Substitutions in a nanobody modelled against Candida albicans acyl-protein thioesterase 1

The target is acyl-protein thioesterase 1 from Candida albicans: MSVSAIRIPANGSSAKAAVIFLHGLGDSGDGWSWLPQLVSQSKLINDPINYVFPNAPKIPVTINNGFAMPAWFDIYELGNPHAKQDVTGFFKSCEVLKEFILEQHNKFNIPLEKIIIGGFSQGAAISLATLALLDTKIGGCVALSGFCPVRNEITDRYNKNPGVNFDTPIFQGHGTVDPVINYDYGKQTSELYKQLGFKNLKFNTYEGVAHSASEEELADVIKFIKNIVEK

The binder starts as this nanobody: EVQLVESGGRLVRTGGSLRLSCAASGSTFSSYDMGWFRQAPGKEREVVALISSIVGNTWHADFVKGRFTISRDNAKNTVYLQMNSLKPEDTAVYYCAAYRSGRFYYYWGQGTQVTVSS

The site on the target is mostly loops, which supply Leu25, Ile63, Leu78, a patch made of Thr176, Val177, Pro179 and Val180, and the stretch from Ala210 to Ser214. Helices add Trp32, Trp34, Glu215 and Leu218, and a strand adds Phe120. Numbering runs sequentially along each chain and follows no antibody scheme. Every structure and outcome here is computed, and no binding has been measured.

Each step alters the baseline, the best design so far. At first that is the starting nanobody, which has no reliably predicted position on the target.

What does V55T/Y99F/F104V do, with one substitution in the binder's CDR2 loop and two in CDR3? It gives a poorer predicted binder. Neither version settles convincingly on the target, so there are no contacts to explain the difference.

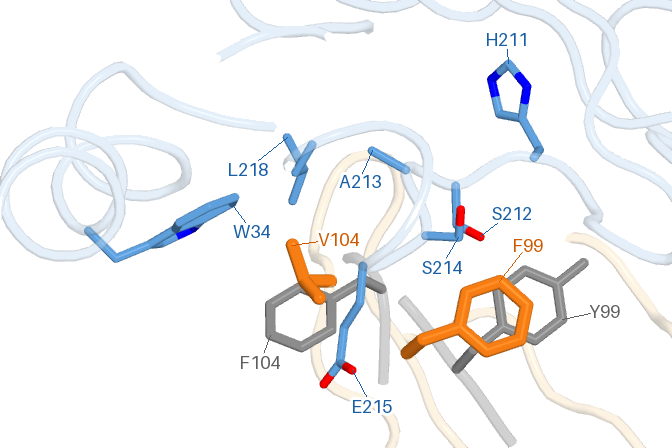
F104V and Y99F near target Trp34, His211 and Leu218, with old side chains gray, new ones orange and target residues blue. These views use one predicted model apiece and draw its polar contacts as dashes; the text follows the consensus of the predictions, so the two can differ.

How about Y32L/R103S/F104P, in CDR1 and CDR3? This is a better predicted binder and becomes the baseline. The nanobody now has a defined position, with its Pro104 against target Trp34, Ser214, Glu215 and Leu218. Its Ser103 grazes target Ser212 and Ala213, while its Leu32 has no consistent partner. Proline offers a compact nonpolar ring and restricts the backbone, which may help shape CDR3, though any of the three substitutions could contribute.

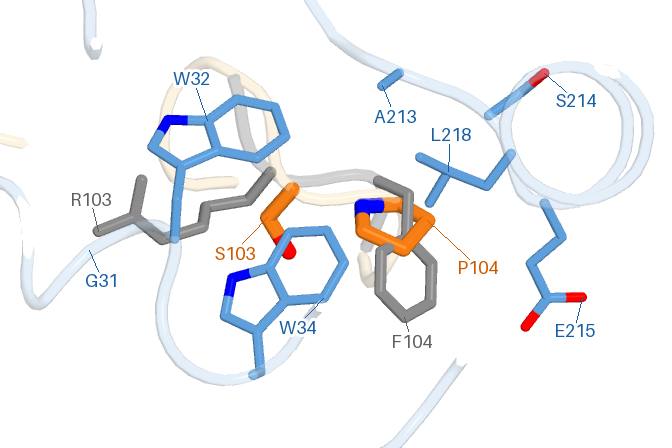
F104P and R103S beside target Trp34, Ala213, Ser214 and Leu218.

Where does S31L/N57Y/S101G, one change in each CDR, take us? To a slightly poorer predicted binder. Binder Asn57 hydrogen-bonds to the backbone of target Pro179, and tyrosine trades that bond for packing against Pro179 and Val180. Binder Leu31 and Gly101 make only glancing contacts. Meanwhile binder Val47 and Leu50 leave target Val177, and binder Ile54 leaves target Leu78, losses that may outweigh the new packing.

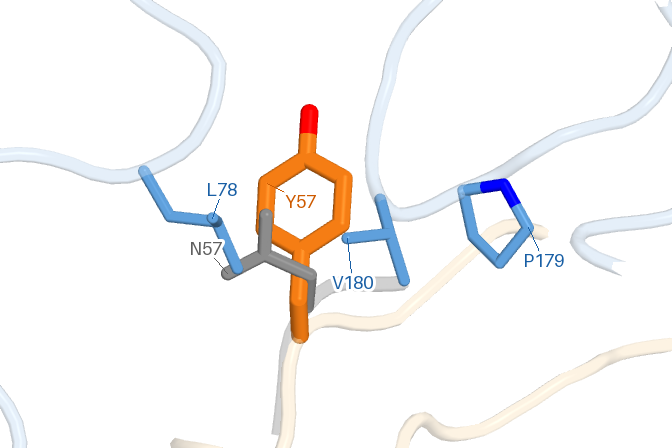
N57Y with target Leu78, Pro179 and Val180.

What would you expect of N57V/G102M/P104K? It is predicted to destabilize the complex severely, leaving no dependable arrangement. In the baseline, binder Gly102 forms backbone-to-backbone hydrogen bonds with target His211 and Ala213. So close an approach may leave little room for methionine, but the Asn57 bond and Pro104 packing go too, so the cause is unresolved.

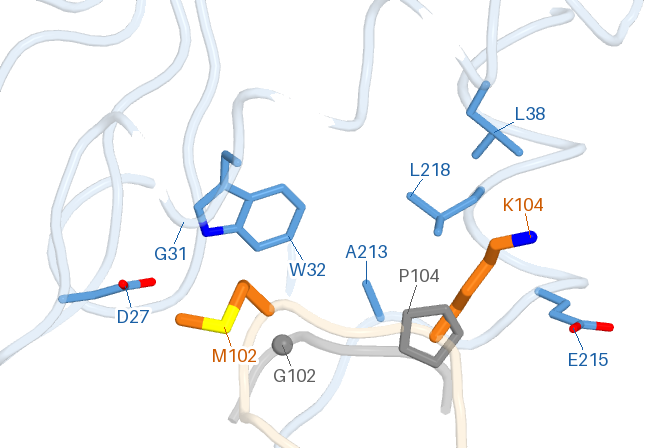
P104K and G102M among target Trp32, Ala213, Glu215 and Leu218.

And N57V/S101L/G102Y? The result is a far poorer predicted binder that cannot be placed reliably, even with Pro104 retained. Binder Ser101 only brushes target Phe120 and His211 in the baseline, and enlarging both it and Gly102 may crowd the loop out. The repeated N57V is also a suspect.

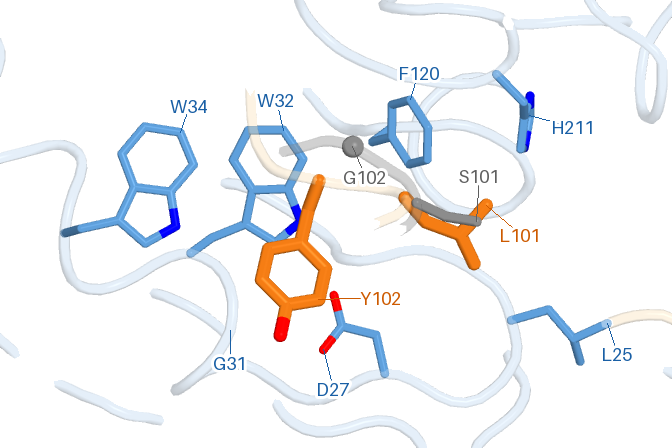
G102Y and S101L near target Trp32, Phe120 and His211.

What comes of S52A/G56D/N57P, all within CDR2? The trio is predicted to stabilize the complex greatly and is carried into the baseline. Binder Pro57 gives up the asparagine's hydrogen bond and rests against target Leu78, Pro179 and Val180. Binder Ala52 skims the latter two, and Asp56 has no lasting contact. Elsewhere, binder Ser101 settles onto target Phe120 as binder Ile54 leaves target Leu78. A nonpolar ring plausibly suits this hydrophobic patch, although proline's share of the gain is not isolated.

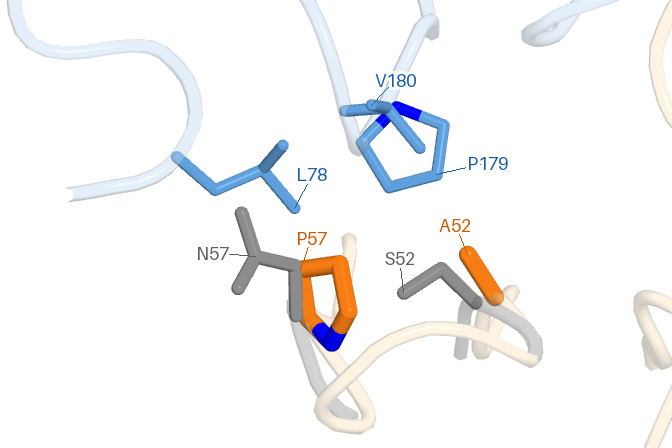
N57P and S52A beside target Leu78, Pro179 and Val180.

How does the new baseline respond to W59Y/G102V/P104W? It becomes a much poorer predicted binder, with no trustworthy placement. Three contacts are altered together: binder Trp59 on target Val177 and Pro179, the Gly102 backbone bonds, and the Pro104 packing. Branched valine may resist a conformation that glycine adopts easily, but either aromatic substitution could matter as well.

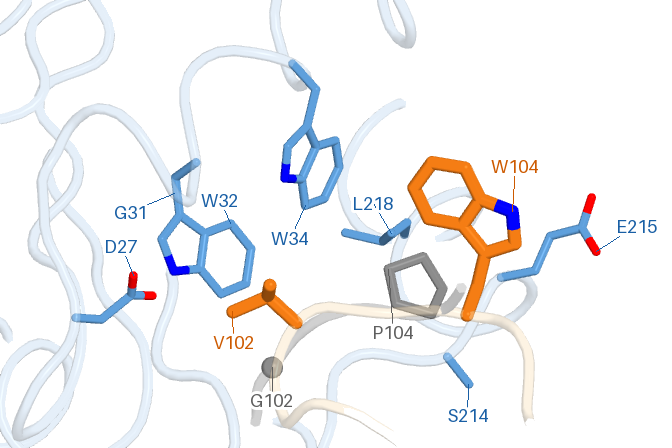
P104W and G102V near target Trp32, Trp34 and Leu218.

Suppose the change is L50E/R100S/P104W; what then? The prediction is a strongly destabilized complex whose geometry is uncertain. Binder Leu50, in CDR2, normally lies on target Val177, Pro179 and Ala210, nonpolar company that probably suits glutamate badly. Binder Arg100 has no regular contact to lose, while tryptophan at 104 again adds considerable bulk.

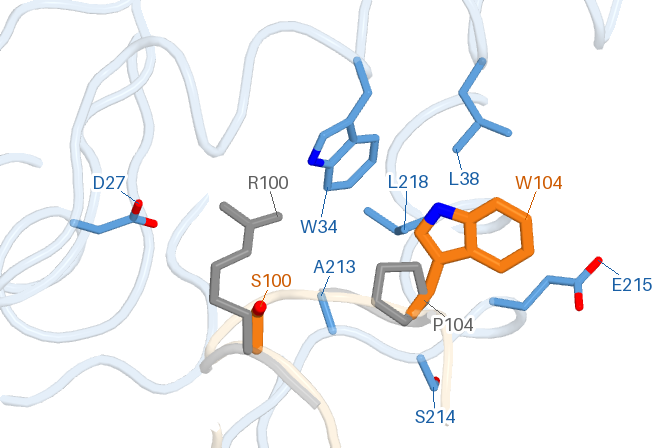
P104W and R100S with target Asp27, Trp34 and Leu218.

What about L50W/I54V/P104R? This too is a far poorer predicted binder, and no clear docking emerges. Binder position 50 stays hydrophobic but grows, Ile54 is shortened where it meets target Leu25, and position 104 gains a charge where proline meets target Trp34 and Leu218. Both size and charge could be at work.

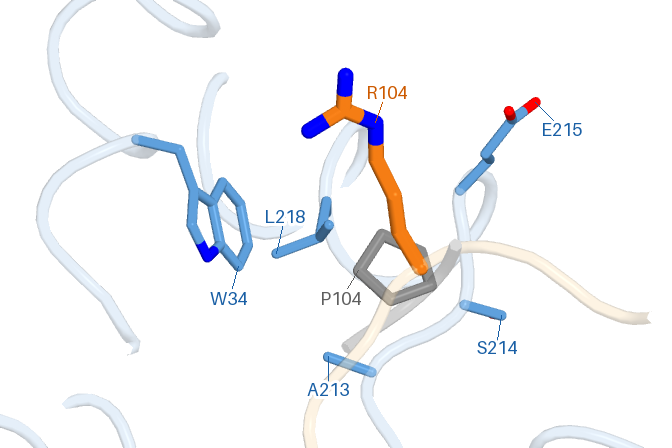
P104R near target Trp34, Glu215 and Leu218.

What does P104M do by itself? It is predicted to destabilize the complex. Methionine keeps target Ser214 and Leu218 and reaches Leu38 and Glu215, and the backbones of binder residues 103 and 104 now bond to target Ala213. Yet both position 104 and binder Tyr105 come off target Trp34, and binder Pro57 leaves target Pro179. Proline is preferred despite the new contacts, perhaps because it holds CDR3 in a shape that suits the whole interface.

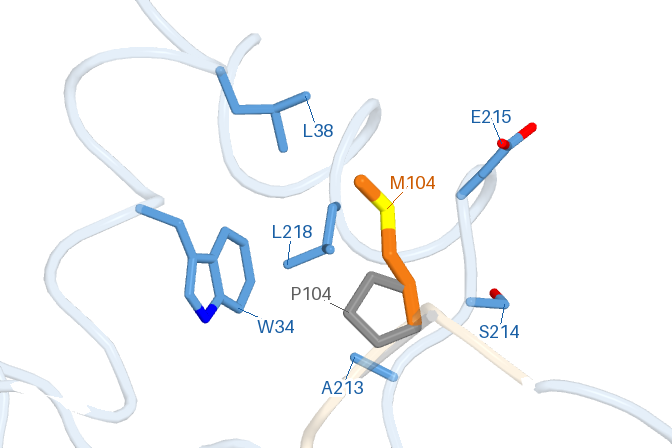
P104M among target Trp34, Leu38, Ala213 and Leu218.

How does P57Y/P104R/Y105N fare? It makes a much poorer predicted binder, lacking any well-defined position. Both interface prolines are replaced, along with the binder tyrosine that leans on target Trp34. Looser loops and lost nonpolar packing are reasonable explanations that this step cannot separate.

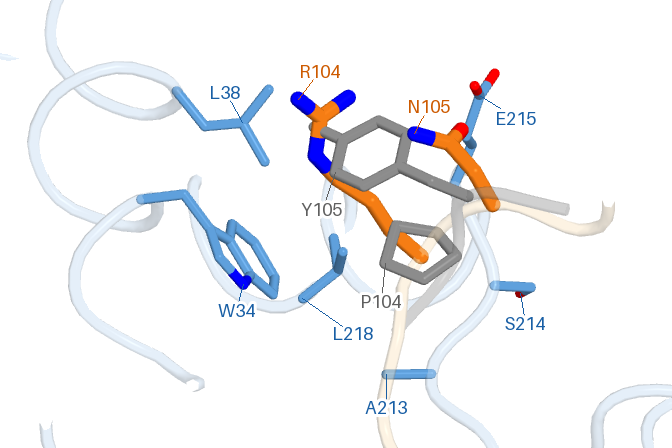
P104R and Y105N near target Trp34, Leu38 and Glu215.

What if A52S/P57N/P104F restores three starting residues? The complex is predicted to be greatly destabilized, and the nanobody again has no secure placement. An earlier baseline docks with Ser52 and Asn57, which points toward phenylalanine at 104 as the trouble. That remains an inference, since this variant also carries Asp56.

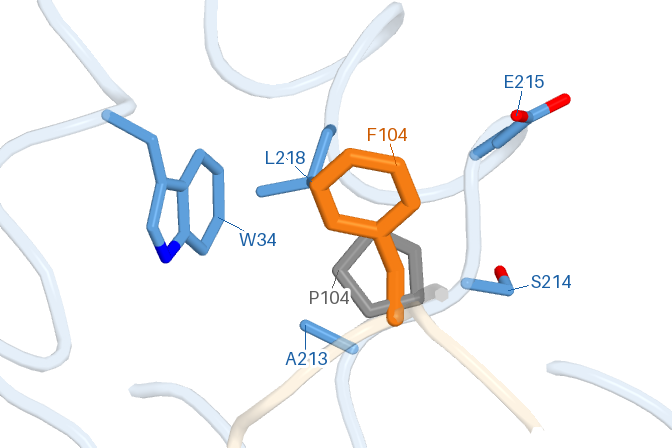
P104F beside target Trp34, Ser214 and Leu218.

What follows from the single CDR1 substitution D33Q? A far poorer predicted binder. Binder Asp33 only grazes target His211, and the longer, neutral glutamine grazes Val180 instead. Farther off, binder Ser101 and Tyr105 lose target Phe120 and Trp34 respectively, while binder Ile54 picks up target Asn64 and Met69. The direct contact hardly explains so large an effect; aspartate may help position the neighboring loops.

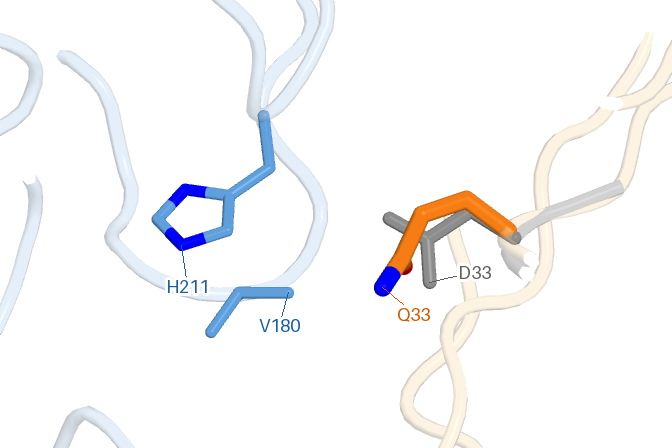
D33Q with target Val180 and His211.

And how does D33H/R100H/Y105F compare with the baseline? It is predicted to destabilize the complex. Binder Phe105 still lies on target Trp34, binder His100 stays unengaged, and binder His33 lightly meets target Val180 and His211. The losses appear in CDR2, where Leu50 and Trp59 slip off target Pro179 and Leu50 also leaves target Ala210. This fits an indirect role for Asp33 without proving one.

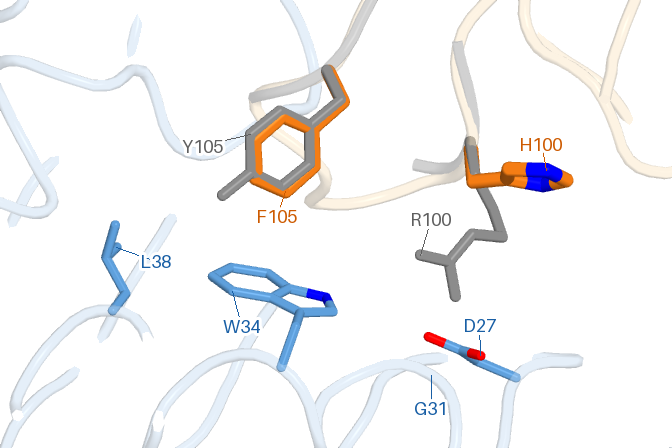
Y105F and R100H near target Asp27, Trp34 and Leu38.

What is the effect of L50K/R100S/Y105W? The design is a much poorer predicted binder. Binder Lys50 reaches the same target residues as leucine, and binder Trp105 hydrogen-bonds to target Glu215 in place of packing on Trp34. However, binder Ile54, Val55 and Ser101 lose target Leu25, Leu78 and Phe120, respectively. A charge against the nonpolar patch may be costly even when the local contacts survive.

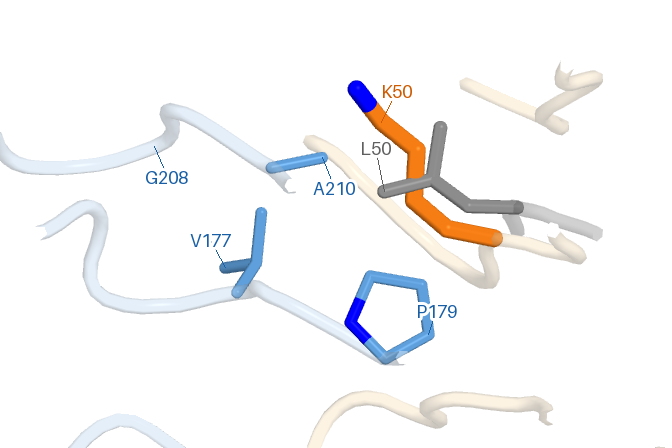
L50K beside target Val177, Pro179 and Ala210.

Which way does R100S/G102Y/P104L go? It is predicted to destabilize the complex sharply, and no credible fit remains. Leucine keeps binder position 104 nonpolar but lacks proline's constraint, while tyrosine puts a large ring where Gly102 approaches the target backbone. Either could unseat CDR3.

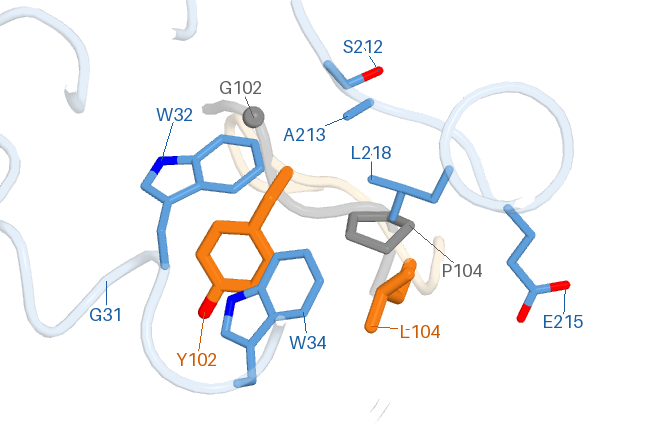
P104L and G102Y among target Trp32, Trp34, Ala213 and Leu218.

What happens with Y105K alone, in CDR3? It yields a slightly better predicted binder, which takes over as the baseline. The tyrosine rests on target Trp34, whereas the lysine finds no persistent partner. The contacts do not explain the small gain, but they suggest that this aromatic packing is dispensable.

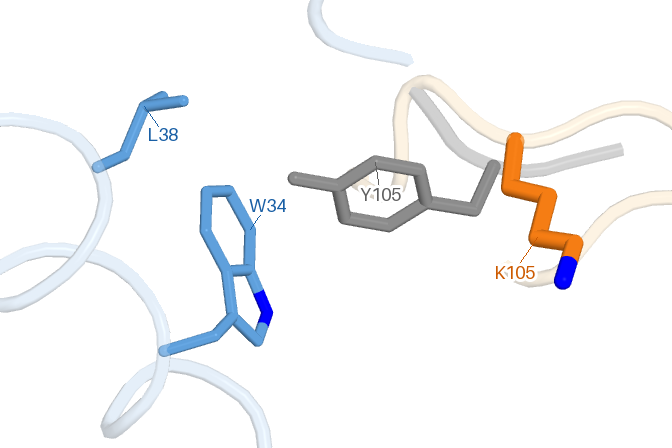
Y105K with target Trp34 and Leu38.

What do you make of G102Q/S103M/P104V? It is a far poorer predicted binder. Binder Gln102 hydrogen-bonds to target Asp27 and lies against target Trp32, replacing glycine's backbone bonds. Binder Val104 meets only target Glu215, and Met103 remains peripheral. Binder Lys105 gains a salt bridge to Glu215 and binder Ser101 a backbone bond to target Ala213, while binder Val55 leaves target Leu78. The new polar contacts apparently cannot compensate for the loop's former fit.

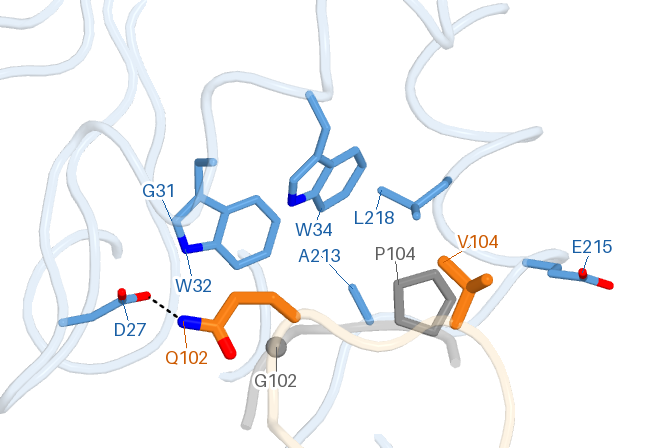
G102Q and P104V near target Asp27, Trp32, Trp34 and Glu215.

How does A52I/P57I/Y99F turn out? It is predicted to destabilize the complex greatly. Binder Ile52 presses on target Val180, but binder Ile57 retains only target Leu78. In CDR3, Phe99 loses the tyrosine's contacts with target Ala210 and Ser212. Binder Leu50 leaves target Val177 and Ala210, and binder Ile54 moves from target Leu25 to Gly26 and Met69. The branched side chains may displace CDR2, and the missing hydroxyl may also count.

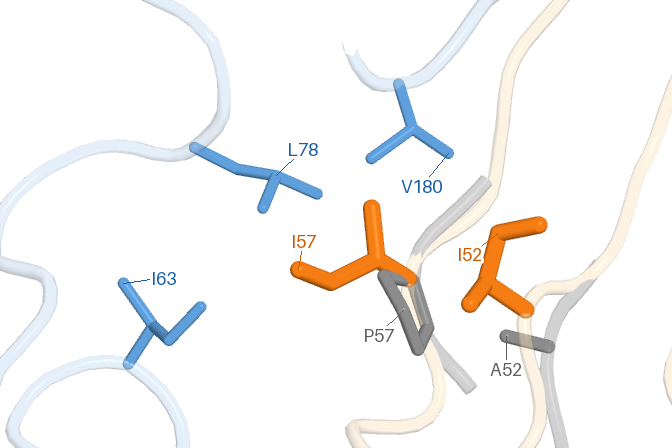
P57I and A52I with target Ile63, Leu78 and Val180, the old binder superimposed on the new pose.

The best design overall is the baseline carrying Y32L/S52A/G56D/N57P/R103S/F104P/Y105K, a far better predicted binder than the start, with a confidently modelled interface. Its sequence is: EVQLVESGGRLVRTGGSLRLSCAASGSTFSSLDMGWFRQAPGKEREVVALIASIVDPTWHADFVKGRFTISRDNAKNTVYLQMNSLKPEDTAVYYCAAYRSGSPKYYWGQGTQVTVSS

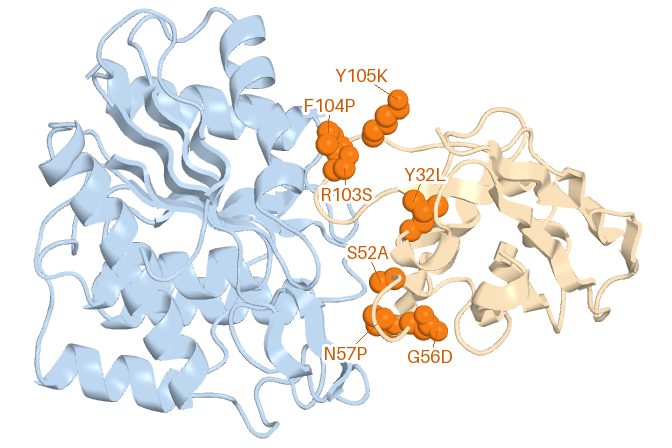
The whole final complex, with the target pale blue, the binder pale orange and side chains that differ from the start as orange spheres.

So what does this target want from a binder? The predictions favor nonpolar cover for its hydrophobic loops. Framework Val47 and CDR2 Leu50, Pro57 and Trp59 gather around target Val177, Pro179 and Val180, while binder Ile54 meets target Leu25 and binder Val55 meets target Ile63 and Leu78.

In CDR3 they favor Tyr99 against target Ala210 and Ser212, followed by compact residues: Ser101 on target Phe120, Gly102 pairing with the backbone of target His211 and Ala213, and Pro104 on target Trp34, Ser214 and Leu218. Single substitutions support proline at binder position 104, aspartate at 33 and, mildly, lysine over tyrosine at 105; the other preferences rest on contacts and combined changes.

On that evidence, the predictions argue against a charge at binder position 50, a larger residue at 102, and replacing Asp33 or either interface proline. They tend to favor keeping CDR2 and CDR3 seated together over new contacts that come at the expense of that fit.